User: The target is an IDEAL domain-containing protein from Bacillaceae.

Target sequence: MYKNGFARSQMARSMSRETFLKYVATTIERQLQEWNASYAVVVLKLTDYHVWVNGTEEYYELSVAVDELEQLQKSSPYALDRHIWRLLQNQGLSIEKGYGDYIEFVMQ

Starting antibody Fv: VH: QVQLQESGPGLVKPSQTLSLTCSFSGFSASSRSFVVGWIRQPSGKGLEWLAHITGRDITSYNPSLKSRLTISKDTSKNQVSLKITSVTAADTAVYFCARELGYGRGIQSWGQGTLVTVSS VL: DIQMTQSTSSLSASVGDRVTITCRASQSIDYFLNWYQQKPGKAVKLLIYWTSKLQSGVPSRFSGSGSGTDYTLTISSLQQEDFATYFCQQEWGASITFGQGTKLEIK

This is the structural model for those sequences.
Amino acid sequence: MYKNGFARSQMARSMSRETFLKYVATTIERQLQEWNASYAVVVLKLTDYHVWVNGTEEYYELSVAVDELEQLQKSSPYALDRHIWRLLQNQGLSIEKGYGDYIEFVMQ
Amino acid sequence: QVQLQESGPGLVKPSQTLSLTCSFSGFSASSRSFVVGWIRQPSGKGLEWLAHITGRDITSYNPSLKSRLTISKDTSKNQVSLKITSVTAADTAVYFCARELGYGRGIQSWGQGTLVTVSS
Amino acid sequence: DIQMTQSTSSLSASVGDRVTITCRASQSIDYFLNWYQQKPGKAVKLLIYWTSKLQSGVPSRFSGSGSGTDYTLTISSLQQEDFATYFCQQEWGASITFGQGTKLEIK
């Protein structure tokens, strides 16, 4: 297993944009659940892709346009993850030490 | 319609604290999407981002100036304030407040700017 | 901090010219690149966000492109009102940084 994003790059190239977004959302959900098991992440496509993050007492909402998702999927391996984490952080979500090296790779 | 206006002292003596206020309208200080920041520009030079504050009072600072900067928000007055301690001539600049819409959306609306001169 | 470099500080052009202004980042910034126009006595104006998205109210003669570390702003047919200073800016990092600006002057 490669830690420098090689596996993530291979997945980004082979997955549809919707499958890739769901994969990234699941990765984020697993990380959130390590901090608080009540977190859930929901993805819904309207005009843009909407991502809701629900916790016990807090909820976060963000969107990613279709063209933005396509561009992030083709860019650096964790570009989509970083974008979503930055949007969550900007709304007041605390980012702690993560599982393995994931947070370190995403937030460098 | 989004509007931002800076107010400041015009002239500040070295070693004093510079205080700036941004008054804004057309968007809510209590919104989760609220971000207001400060940018400065010395005469004939480039733009330097200083700080921003979010609707949930999360602050971020330019690391090279962090020890001298304090940003705060007064939601009831629709105002954001910036303080810069221990000023020198290098702090002479036009100071802008601006609305940021979050990562990837740019700095959407800028005030006209206010000149602050640090001079003995 | 991510350094943004505009290699040309001043550029002379005539009305009707096609003008290209370049910006280079010290690392990949994943399309998080914006362009601004500054004129004396006027508020700074956002032109382009997310590399290539035209801000509302900005004329279609302005366009942006790029990826990775290299980005460009293009004005397809220069107008009198386009003589100004243009800044690129990244927001990939935790800190926002700007290029030093490119002043576009009448030839």

Expert: All structures and binding outcomes here are predictions from modeled complexes, not measurements.

User: Numbering each chain sequentially, what does heavy-chain Y103V do?

Expert: Predicted affinity is far lower. In the starting design, our baseline, Tyr103 of CDR-H3 rests against target Arg86. With valine, the antibody cannot be placed reliably, perhaps because a short side chain cannot cover the arginine as a ring does.

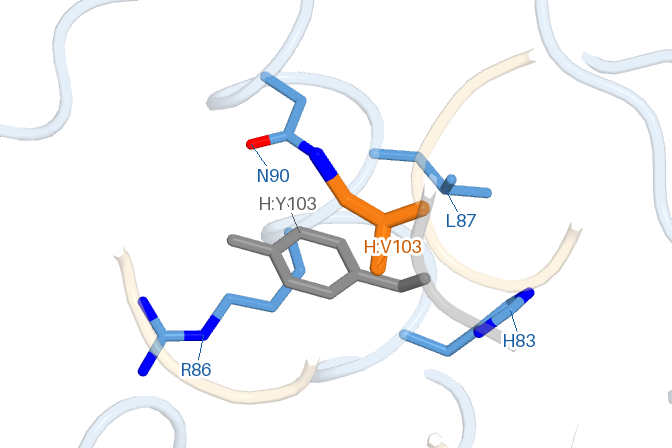
Heavy-chain Y103V, with the old side chain gray, the new one orange, and target His83, Arg86, Leu87 and Asn90 blue. Throughout, dashed lines are the polar contacts of just the one model drawn; the description keeps to bonds found in a majority of the models.

User: What about heavy-chain R56L/Y103I with light-chain W92Y?

Expert: This mutant underperforms badly in silico. Besides the ring at heavy-chain 103, it removes CDR-H2 Arg56, which forms a salt bridge with target Glu58 and a hydrogen bond to the target's Gln91 backbone. It also shrinks CDR-L3 Trp92, which lies against target Arg82. The new contacts are uncertain, and this mutant cannot apportion blame.

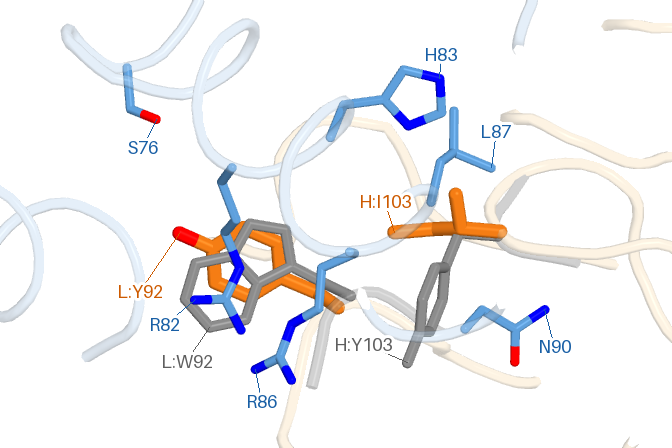
Heavy-chain Y103I and light-chain W92Y, overlaid on the baseline near target Arg82 and Arg86.

User: And heavy-chain R32Q/V35T with light-chain Y31V?

Expert: It is much less likely to bind, by the model. In the baseline's CDR-H1, Arg32 leans on target Tyr59 and hydrogen-bonds to its backbone, while Val35 grazes target Asn90. Light-chain Tyr31 meets target Gln71. Shortening the arginine and tyrosine may cost those contacts, but no dependable complex emerges to show it.

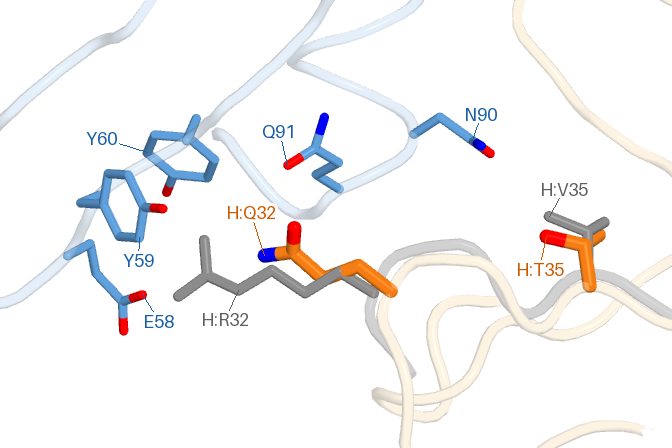
Heavy-chain R32Q/V35T, superimposed on the baseline beside target Tyr59 and Asn90.

User: How does heavy-chain R56K with light-chain D30Q/W92E fare?

Expert: It is expected to be a much weaker binder. Asp30 of CDR-L1 originally hydrogen-bonds to target Ser76 and touches target Ser75 and Ala79, where glutamine may be too long. Light-chain Glu92 could complement target Arg82 in charge, but lacks tryptophan's broad surface. With the mutant's geometry unresolved, any of the replacements could be responsible.

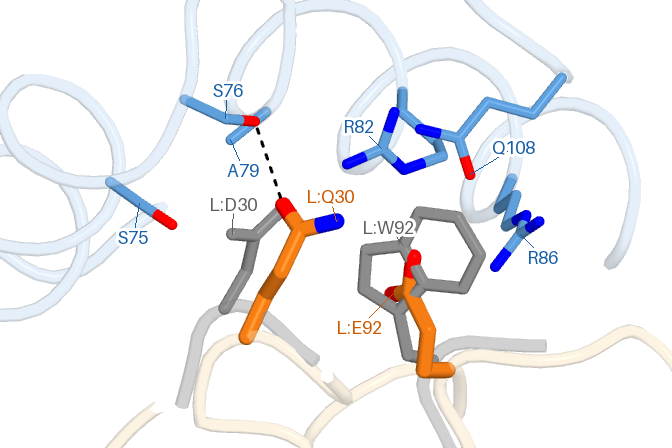
Light-chain D30Q/W92E with target Ser75, Ser76, Ala79 and Arg82.

User: What happens with heavy-chain R56E and light-chain D30W/Y31W?

Expert: Predicted affinity is sharply lower, and no clear binding arrangement appears. Heavy-chain Glu56 would face target Glu58, plausibly turning attraction into repulsion. The adjacent tryptophans might also crowd the target around Gln71 and Ser75.

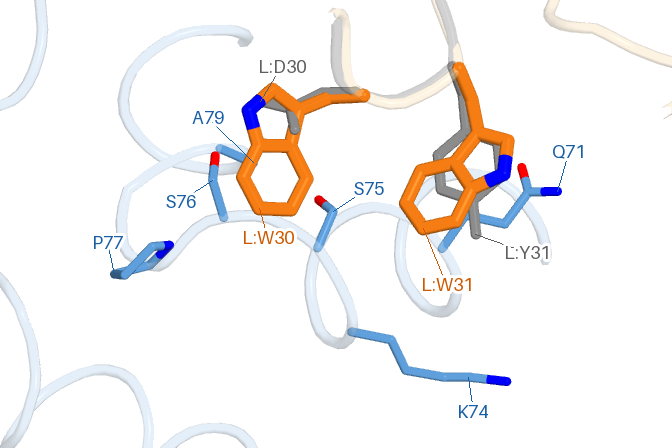
Light-chain D30W/Y31W, overlaid on the baseline near target Gln71, Ser75 and Ser76.

User: And heavy-chain R56K with light-chain K53R/A94W?

Expert: By the model, binding is far less likely. Lys53 of CDR-L2 normally pairs with target Asp67 and Glu68, and Ala94 of CDR-L3 just brushes target Arg86. The charges are preserved, so altered hydrogen-bond geometry or tryptophan's bulk may be at fault, though the modeled complex is too uncertain to tell.

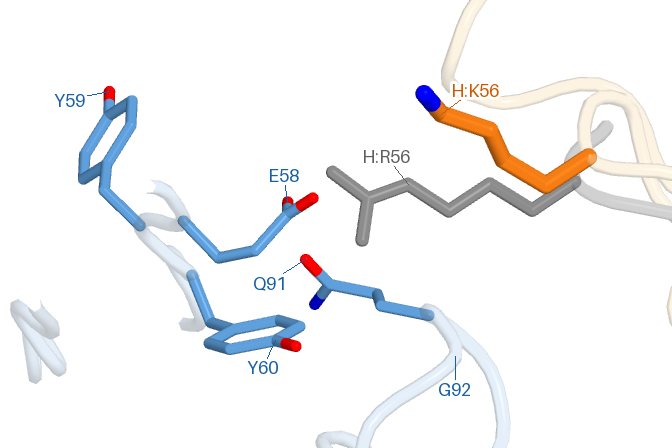
Heavy-chain R56K, placed on the baseline beside target Glu58 and Gln91.

User: What does heavy-chain R56L do alone?

Expert: It underperforms severely in silico, without a trustworthy placement on the target. Leucine has neither the charge to pair with target Glu58 nor a side-chain donor for the target's Gln91 backbone, which suggests that arginine's polar tip matters here.

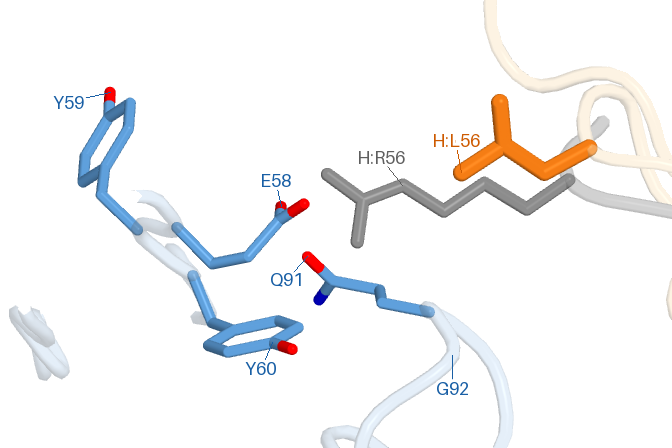
Heavy-chain R56L, overlaid on the baseline near target Glu58 and Gln91.

User: How about heavy-chain I58T?

Expert: Predicted affinity is higher, and this mutant becomes the baseline. Ile58 of CDR-H2 presses against target Gly92, whereas threonine only skims it. Heavy-chain Arg56 gains a hydrogen bond to the target's Tyr59 backbone and contact with target Tyr60, while light-chain Trp92 reaches target Gln108. A smaller, more polar neighbor may let the arginine settle closer.

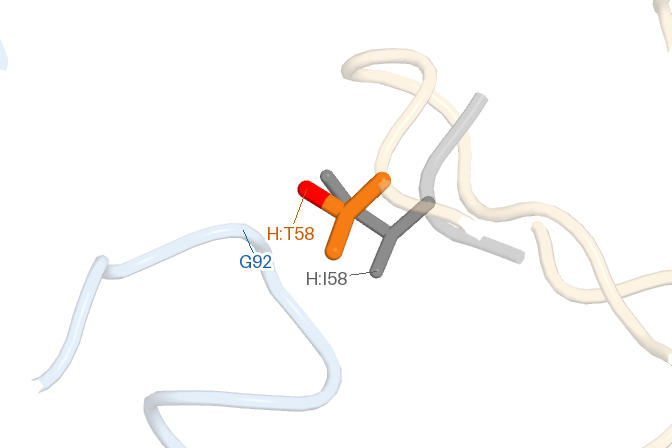
Heavy-chain I58T beside target Gly92.

User: What does heavy-chain Y103D do?

Expert: A far weaker binder is expected. The baseline's tyrosine lies against target Arg86 and Asn90. Aspartate might seem a natural partner for that arginine, yet it yields no convincing complex, suggesting that charge cannot substitute for the ring.

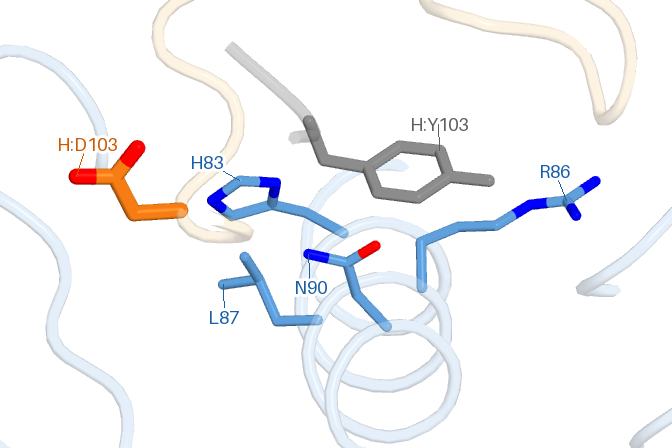
Heavy-chain Y103D, superimposed on the baseline near target Arg86 and Asn90.

User: And heavy-chain Y103E?

Expert: This mutant is also much less likely to bind, by the model, and its contacts are undefined. Glutamate reaches farther than aspartate but, like valine, probably lacks the flat surface that suits target Arg86 and Asn90.

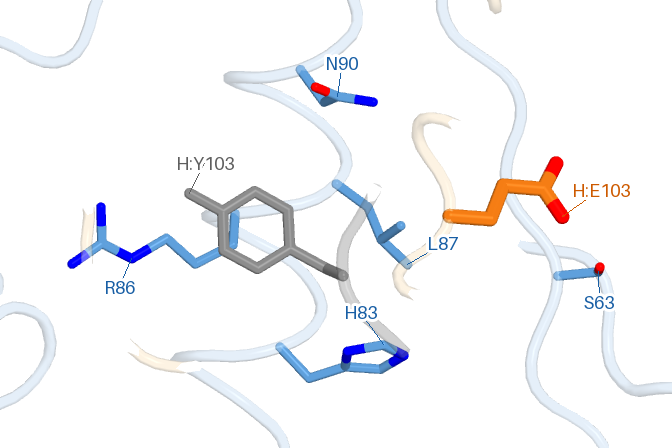
Heavy-chain Y103E, placed on the baseline among target His83, Arg86, Leu87 and Asn90.

User: What about heavy-chain R56G with light-chain D30N/Y31H?

Expert: Predicted affinity is much lower, with no settled arrangement. Glycine removes the side chain that hydrogen-bonds to the target backbone at Tyr59 and Gln91. That could suffice, given heavy-chain R56L, but the light-chain replacements may also disturb contacts with target Ser76 and Gln71.

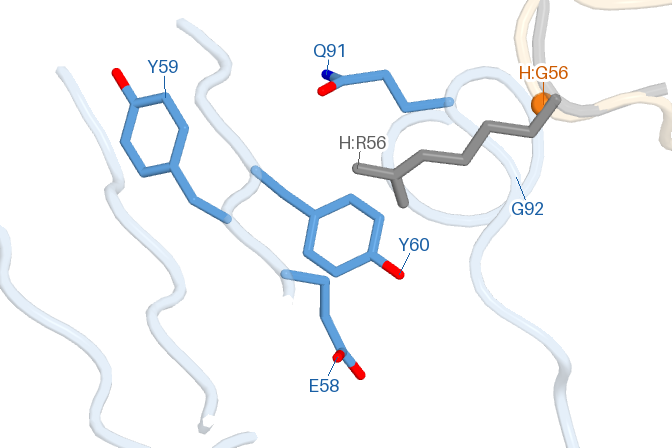
Heavy-chain R56G, overlaid on the baseline near target Tyr59, Tyr60 and Gln91.

User: How does light-chain F32T fare?

Expert: It outperforms the baseline in silico and is carried forward. Phe32 of CDR-L1 sits against target Leu72 and His83, while threonine makes no lasting contact. Heavy-chain Tyr103 also loses its packing against target Asn90. These losses do not explain the improvement.

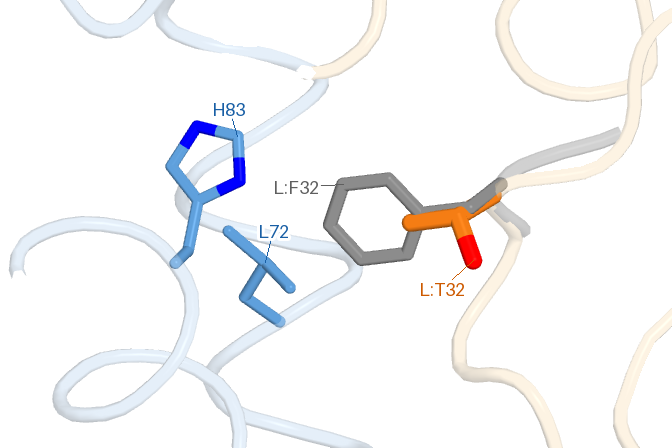
Light-chain F32T with target Leu72 and His83.

User: And light-chain W92Y alone?

Expert: Predicted affinity is about the same, so the baseline keeps tryptophan. Tyrosine preserves the backbone hydrogen bonds to target Arg82 and Arg86 and still rests on the former, but loses target Gln108. Heavy-chain Tyr103 regains target Asn90, and light-chain Asp30 adds a hydrogen bond to target Ser75. Either aromatic ring appears adequate.

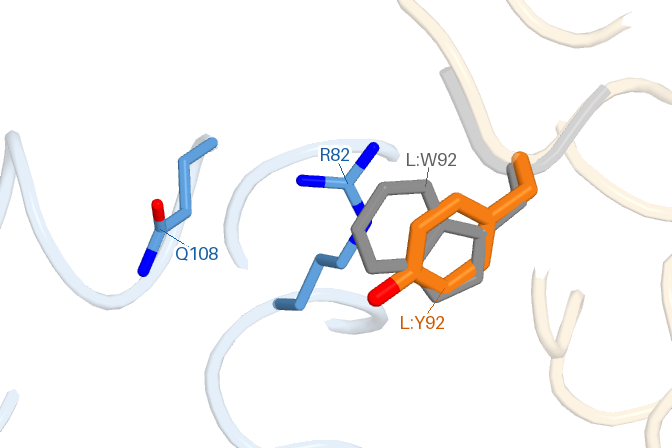
Light-chain W92Y with target Arg82 and Gln108.

User: What happens with heavy-chain R105N?

Expert: It is expected to be a far weaker binder. Arg105 of CDR-H3 forms a salt bridge with target Glu68. Asparagine is shorter and neutral, which probably explains why the mutant finds no reliable fit.

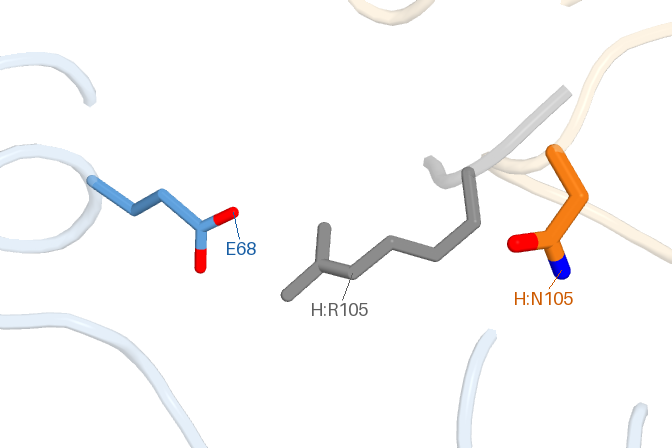
Heavy-chain R105N beside target Glu68.

User: How about heavy-chain Q108G with light-chain D30G/T32F?

Expert: This is expected to be a stronger binder and becomes the baseline. Restored light-chain Phe32 again meets target Leu72 and His83, while light-chain Gly30 gives up aspartate's contacts with target Ser76 and Ala79. Position 108 of CDR-H3 has no persistent target contact before or after.

Elsewhere, heavy-chain Tyr103 gains a hydrogen bond to target Arg82, heavy-chain Arg32 loses one to target Tyr59, and heavy-chain Arg56 loses packing against target Glu58, though they remain paired by charge. The glycines may let the loops adjust, but no single replacement can take the credit.

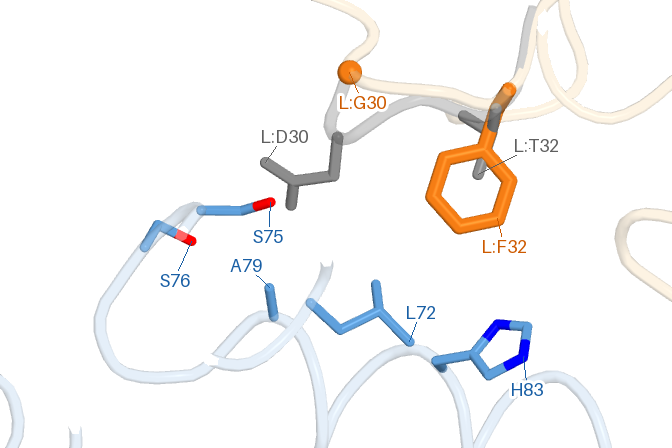
Light-chain D30G/T32F with target Leu72, Ser76, Ala79 and His83.

User: Which design is best overall?

Expert: The one carrying heavy-chain I58T/Q108G and light-chain D30G. Its predicted affinity is far higher than the starting design's, and its interface is modeled with confidence.

Sequence: VH: QVQLQESGPGLVKPSQTLSLTCSFSGFSASSRSFVVGWIRQPSGKGLEWLAHITGRDTTSYNPSLKSRLTISKDTSKNQVSLKITSVTAADTAVYFCARELGYGRGIGSWGQGTLVTVSS VL: DIQMTQSTSSLSASVGDRVTITCRASQSIGYFLNWYQQKPGKAVKLLIYWTSKLQSGVPSRFSGSGSGTDYTLTISSLQQEDFATYFCQQEWGASITFGQGTKLEIK

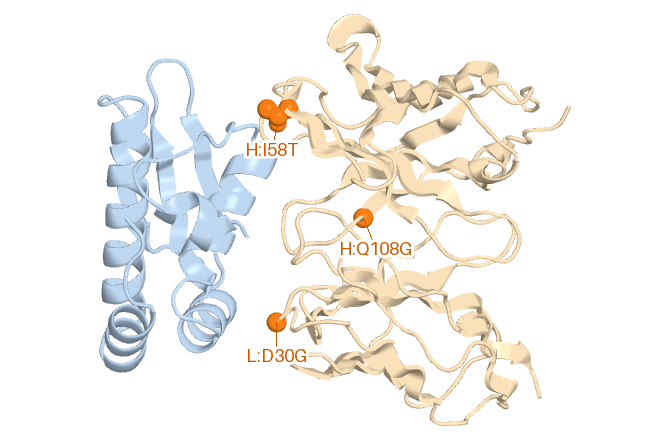
The whole complex, with the target pale blue, the antibody pale orange, and heavy-chain I58T/Q108G and light-chain D30G marked by orange spheres.

User: What does this target want from a binder?

Expert: The predictions favor positive side chains facing its acidic residues: heavy-chain Arg56 at target Glu58 and the nearby backbone, heavy-chain Arg105 at target Glu68, and light-chain Lys53 at target Asp67 and Glu68.

They also favor aromatic rings against its helices, most clearly heavy-chain Tyr103 at target His83, Arg86 and Leu87. Light-chain Tyr31 and Trp50 cover the area around target Gln71, though their importance, like that of light-chain Lys53, is inferred mainly from contacts. Light-chain 92 accepts tryptophan or tyrosine, and light-chain Phe32 makes contacts but appears dispensable.

Smaller residues suit some other positions: threonine at heavy-chain 58 and, as part of a combination, glycine at heavy-chain 108 and light-chain 30. The predictions argue against replacing heavy-chain Arg56 or Arg105, or trading heavy-chain Tyr103 for an aliphatic or acidic residue.